How does an antibody grip a helical surface where aromatic rings and aliphatic side chains lie beside carboxylates and amides? Nonpolar groups gain from being covered, while polar groups that lose their water need new partners. This is the problem posed by a DUF3791 domain-containing protein from Bacteroidales, and the binder here is an antibody Fv. Every structure and every effect on binding described below is computed, not measured.

Target sequence: MEQVGYNNIHLAIMAIEKGAKMMNVPSKNMYMRLKKQGLIHNFLLPYYEELHTQSSDWVARTTVETLKNWEMAQ

Starting Fv: VH: EVQLVESGPGLVKPSETLSLTCTVSRFSVDGQYWTWIRQPPGKGLEWIGGIRYGKKAIYSSWAKSRVTISVDTSKNQFSLKLSSVTAADTAVYYCARVTPSSYTQLYIFDLWGQGTLVTVSS VL: DIQMTQSPSSLSASVGDRVTITCQSIKSTLIRISGWYQQKPGKAPKLLIYETNNLQSGVPSRFSGSGSGTDFTLTISSLQPEDFATYYCAGEYFTTREYTFGQGTKVEIK

Numbering runs sequentially along each chain. Binder residues are marked heavy or light, and all others belong to the target. Each variant is built on, and compared with, the best design so far, called the template.

At the outset, light CDR-L1 lies against target Phe43, Tyr47, Glu50, Leu51 and Trp58. Light CDR-L3 also meets Phe43 and forms hydrogen bonds through its backbone to target Asn69 and Trp70, while heavy Lys55 reaches the target's terminal Gln74.

The first mutation is light F94V, in CDR-L3, where the phenylalanine rests against target Leu39, Phe43, Thr66 and Trp70. The modelled interaction gets stronger, and this variant becomes the template. Valine keeps the Phe43 contact and the backbone hydrogen bond to Trp70 but gives up the other packing, and light Thr95 loses touch with Thr66. Lost contacts do not explain a gain, though a compact side chain may let the loop settle with less strain.

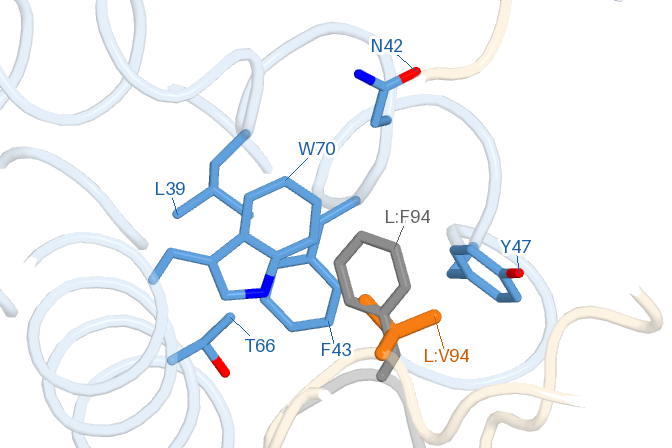
Light F94V near target Leu39, Phe43, Thr66 and Trp70, with the old side chain in gray, the new one in orange and target residues in blue. These views use one predicted model apiece and draw its polar contacts as dashes; the description keeps to bonds found in a majority of the models.

Light L30D replaces a CDR-L1 leucine that, in this template, contacts target Phe43 and Glu50. The mutation is predicted to impair binding and is dropped. The complex can no longer be modelled reliably. A carboxylate probably suits neither neighbor, being costly to bury against a ring and repelled by glutamate.

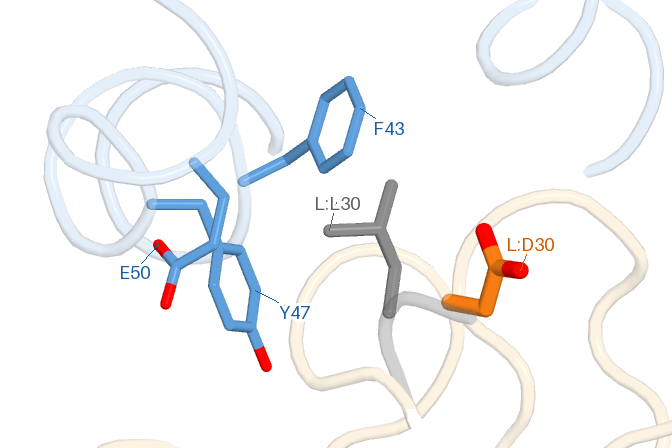
Light L30D beside target Phe43, Tyr47 and Glu50.

Heavy Y33R + light L30I + light T96D alters the same leucine and two peripheral residues: heavy Tyr33 in CDR-H1 grazes target Ala73, and light Thr96 grazes Asn69. The combination is predicted to be tolerated, with no clear gain, so the template stands. The arginine hydrogen-bonds to the Ala73 backbone, the isoleucine adds target Tyr47 and Leu51 to the leucine's partners, and the aspartate stays marginal. These additions may be worth little, or the mutations may offset one another.

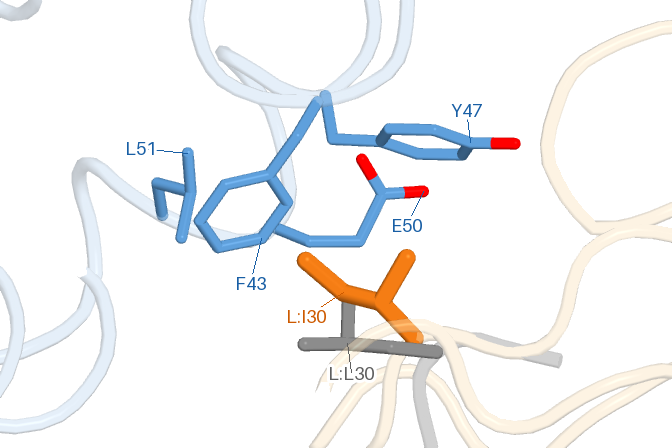
Light L30I among target Phe43, Tyr47, Glu50 and Leu51.

Heavy R52K exchanges a CDR-H2 arginine that only brushes target Ala73. The variant performs about like the template in silico and is not adopted. Lysine makes the same faint contact and keeps the charge, so little changes.

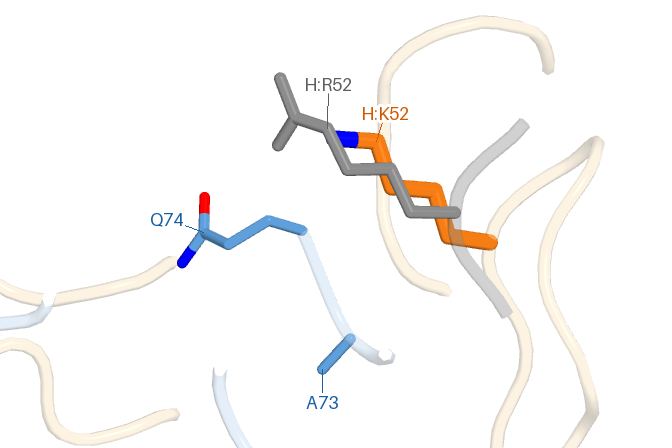
Heavy R52K near target Ala73 and Gln74.

Light L30V + T95E shortens the leucine next to target Phe43 and Glu50 and replaces a threonine whose backbone bonds to Asn69. The modelled interaction gets much weaker, and the pair is discarded. No dependable binding geometry emerges. Valine may be too short for its patch, and the new glutamate may be repelled by nearby target Glu65, but their effects cannot be separated.

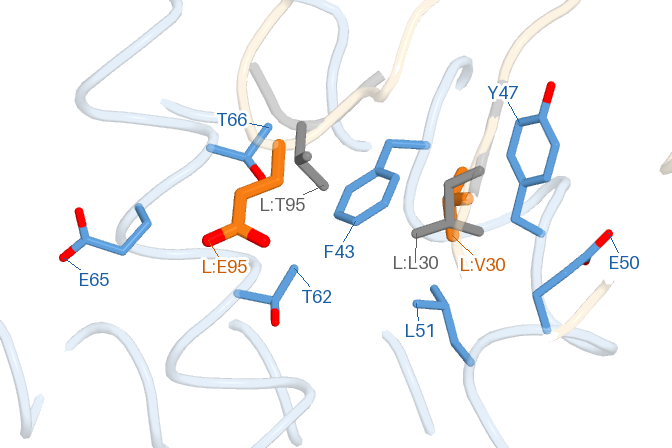
Light L30V + T95E with target Phe43, Tyr47, Glu50, Leu51, Thr62, Glu65 and Thr66.

Heavy Y33R + light L30F again changes the tyrosine at the edge of target Ala73 and the leucine against Phe43 and Glu50. This pair outperforms the template in silico and replaces it. The arginine bonds to the Ala73 backbone, while the phenylalanine spans target Phe43, Tyr47, Glu50, Leu51 and Trp58. A broad nonpolar ring plausibly suits this aromatic cluster. Since the arginine also appeared in a neutral variant, the ring is the likelier contributor, although neither mutation is tested alone.

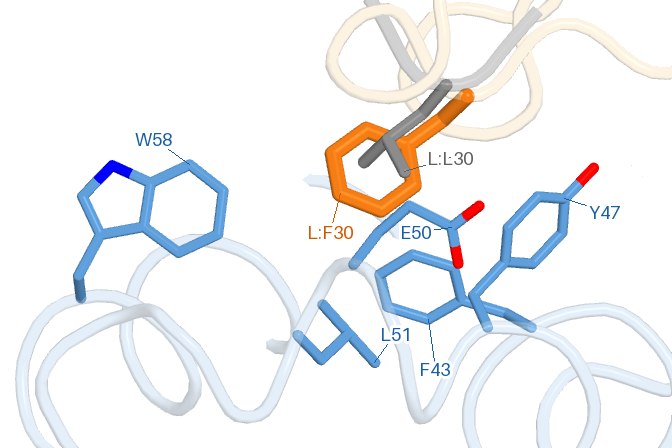
Light L30F among target Phe43, Tyr47, Glu50, Leu51 and Trp58.

Light T95G removes the side chain of a threonine that now touches target Phe43 as well as bonding through its backbone to Asn69. The mutation is predicted to be severely damaging and is rejected. The model yields no trustworthy placement of the Fv. Glycine could make the same backbone bond, so the likely costs are lost packing and a more flexible loop.

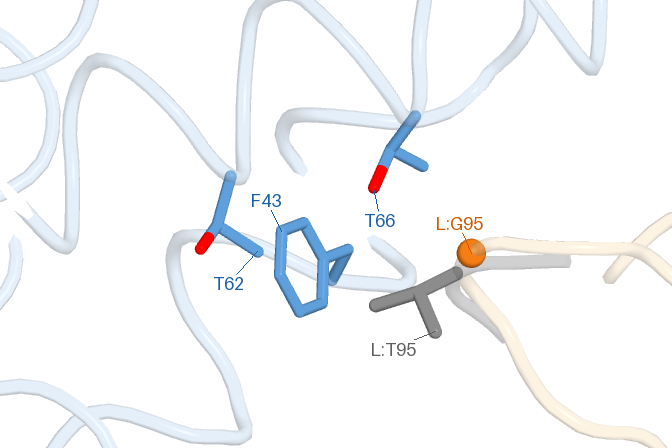
Light T95G near target Phe43, Thr62 and Thr66.

Light F30Y + V94I + T95E changes three residues that all contact target Phe43: the ring in the aromatic cluster, the valine beside target Tyr47 and Trp70, and the threonine bonded to Asn69. The variant underperforms badly in silico, leaving the template unchanged. Its docking is too uncertain for contacts to be assigned. Glutamate at light 95 is now common to two large losses, which makes it suspect, but a buried hydroxyl at light 30 or extra bulk at light 94 could also contribute.

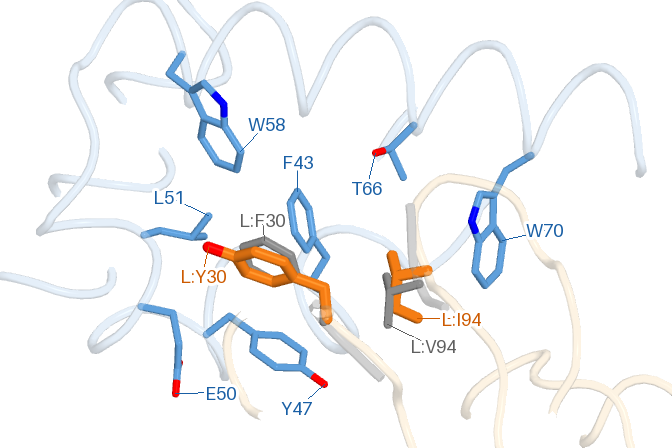
Light F30Y + V94I with target Phe43, Tyr47, Glu50, Leu51, Trp58, Thr66 and Trp70.

Light T95I replaces that threonine alone, at its contact with target Phe43 and Asn69. The mutation is predicted to improve binding and is carried forward. The backbone bond to Asn69 survives, and the side chain now lies against target Thr62 and Glu65. Isoleucine retains threonine's β-branching and offers more nonpolar surface, so it probably steadies the loop while covering more of the helix. This reading also fits the results with glycine and glutamate.

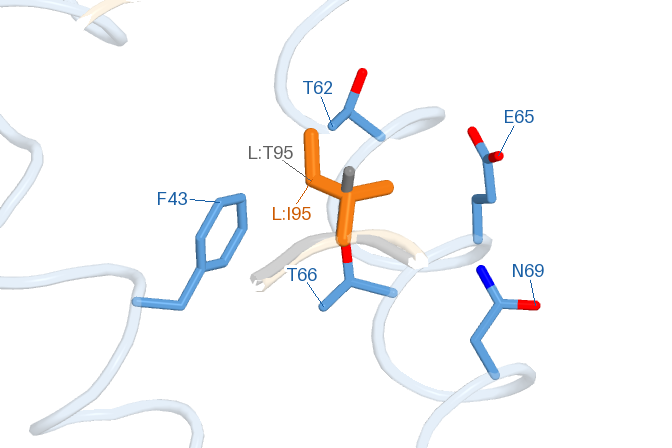
Light T95I with target Phe43, Thr62, Glu65, Thr66 and Asn69.

Heavy I58L moves the branch point of a CDR-H2 side chain that rests on target Ala73. The change is predicted to be neutral, and the template is retained. Leucine makes no persistent contact with the target, suggesting that the isoleucine's contact contributes little.

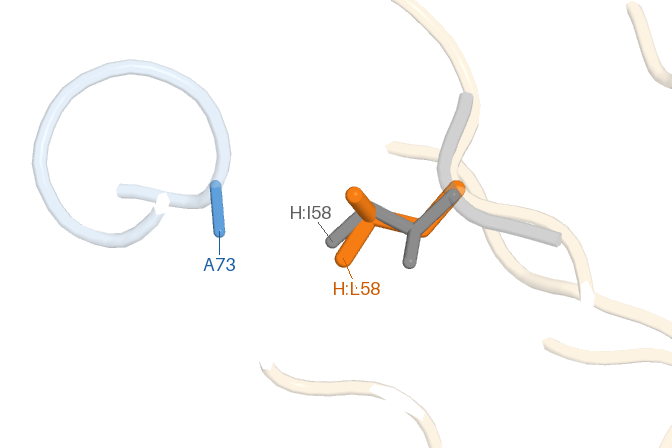
Heavy I58L near target Ala73.

Light T96P replaces the CDR-L3 threonine that skims target Asn69. It is expected to hurt binding greatly and is set aside. Proline has no stable target contact, and its neighbor, light Ile95, loses both its packing on Glu65 and its backbone bond to Asn69. New contacts from heavy Lys55, Thr104 and Gln105, to target Ala73, Asn42 and Gln37 respectively, do not compensate. Because aspartate was tolerated here in a combination, proline's constraint on the backbone is the likely cause.

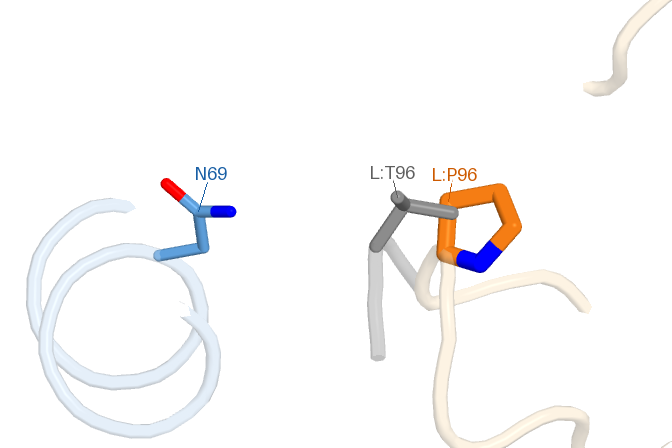
Light T96P near target Asn69.

Heavy R33Y + light Y93H restores the original tyrosine in place of an arginine bonded to the backbone of target Ala73 and Gln74, and changes a CDR-L3 tyrosine with no lasting target contact. The pair is predicted to be advantageous and becomes the template. Heavy Tyr33 only grazes Ala73, and the histidine also stays off the target. However, heavy Arg52 now bonds to the Ala73 backbone, and heavy Lys55 bonds to the Glu71 backbone and lies against Met72. CDR-H2 seems to take over the hold on the target's tail, though either mutation could be responsible.

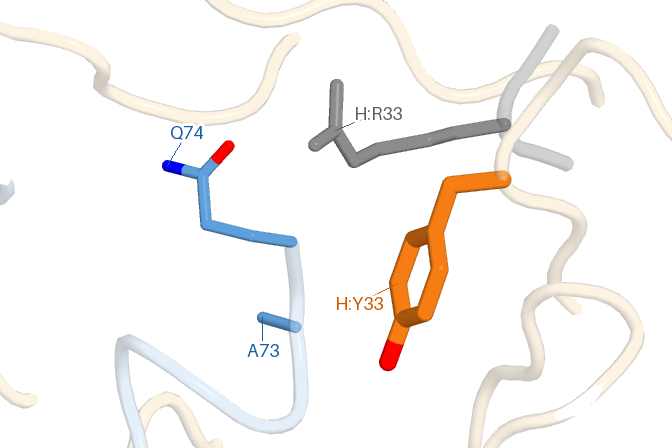
Heavy R33Y beside target Ala73 and Gln74.

Heavy I58L + heavy Y107F + light N53D changes an isoleucine now touching target Met72, a CDR-H3 tyrosine that contacts Ala73 and bonds to its backbone, and a CDR-L2 asparagine without a regular target partner. The set is expected to help, and all three mutations are kept. Leucine reaches both Asn69 and Met72, phenylalanine keeps the Ala73 packing without the hydrogen bond, and aspartate makes no steady contact. Light Val94 also gains packing on target Trp70. A better nonpolar fit is plausible, but no single mutation can be credited, and heavy I58L alone was neutral in an earlier template.

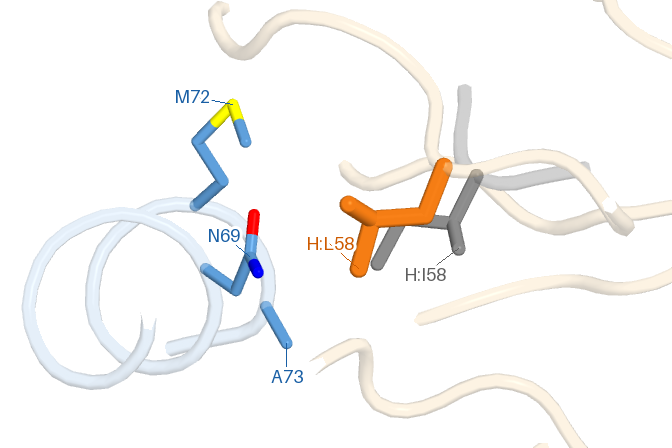
Heavy I58L with target Asn69, Met72 and Ala73.

Heavy F109I replaces a CDR-H3 phenylalanine that does not engage the target. The modelled interaction is essentially unchanged, and the mutation is not retained. Isoleucine likewise stays out of the interface, and apparently serves about as well within the Fv.

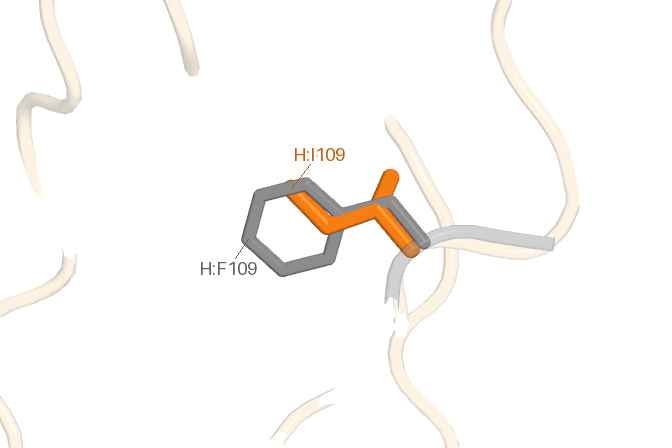
Heavy F109I, with no target residue close enough to be shown.

Heavy R52Y + light V94Y replaces the arginine that bonds to the target's Ala73 backbone and touches Gln74, along with the valine against Phe43, Tyr47 and Trp70. The variant underperforms in silico and is not taken up. Heavy Tyr52 loses the hydrogen bond and merely brushes Met72 and Ala73. Light Tyr94 gains target Leu39 and Asn42 but loses Tyr47. Elsewhere, heavy Lys55 and Leu106 gain contacts, while heavy Tyr33, Leu58 and Thr104 lose theirs with Ala73, Met72 and Asn42. Both the lost bond and the return of a ring to light 94 are plausible causes.

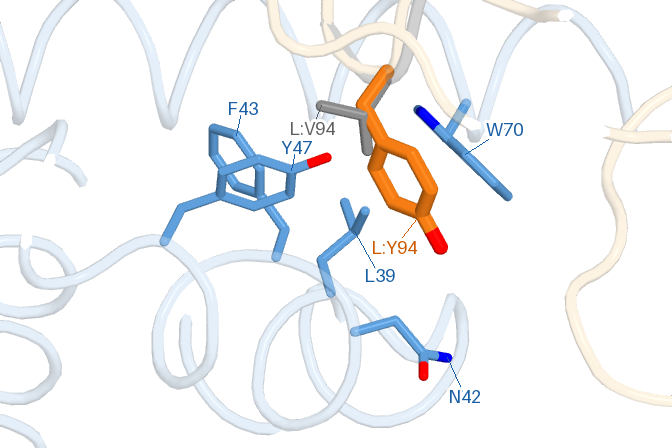
Light V94Y among target Leu39, Asn42, Phe43, Tyr47 and Trp70.

The best design overall carries heavy I58L + Y107F and light L30F + N53D + Y93H + F94V + T95I. It far outperforms the starting Fv in silico, and its interface is modelled with confidence.

Final Fv: VH: EVQLVESGPGLVKPSETLSLTCTVSRFSVDGQYWTWIRQPPGKGLEWIGGIRYGKKALYSSWAKSRVTISVDTSKNQFSLKLSSVTAADTAVYYCARVTPSSYTQLFIFDLWGQGTLVTVSS VL: DIQMTQSPSSLSASVGDRVTITCQSIKSTFIRISGWYQQKPGKAPKLLIYETDNLQSGVPSRFSGSGSGTDFTLTISSLQPEDFATYYCAGEHVITREYTFGQGTKVEIK

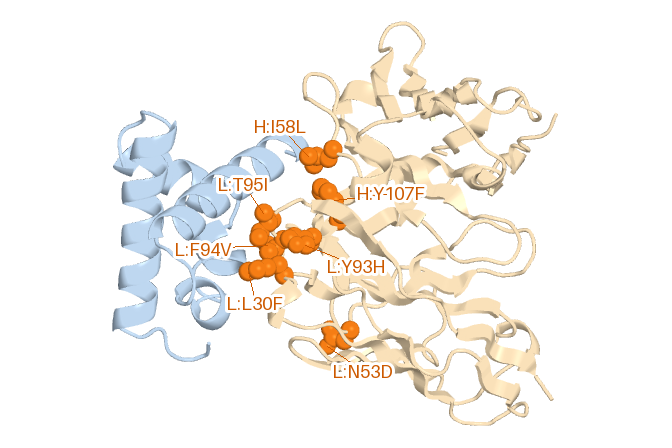
The final complex, with the target in pale blue, the binder in pale orange and side chains that differ from the start as orange spheres.

For this target, the predictions favor three nonpolar light-chain residues gathered around target Phe43. Light 30 suits a phenylalanine that also covers Tyr47, Glu50 and Leu51. Light 94 suits a compact valine beside Tyr47 and Trp70, and light 95 an isoleucine against Thr62 and Glu65, with their backbones bonded to Trp70 and Asn69 respectively. At the target's tail, the favored design uses basic heavy Arg52 and Lys55 to bond to the backbone, and nonpolar heavy Leu58 and Phe107 to cover Met72 and Ala73, although the evidence for each is less direct.

The predictions disfavor aspartate at light 30, glycine at light 95 and proline at light 96. Glutamate at light 95, seen only in combinations, and large rings at light 94 also look unpromising. Throughout, matching side-chain size and polarity while preserving the shape of CDR-L3 appears to matter more than simply adding contacts.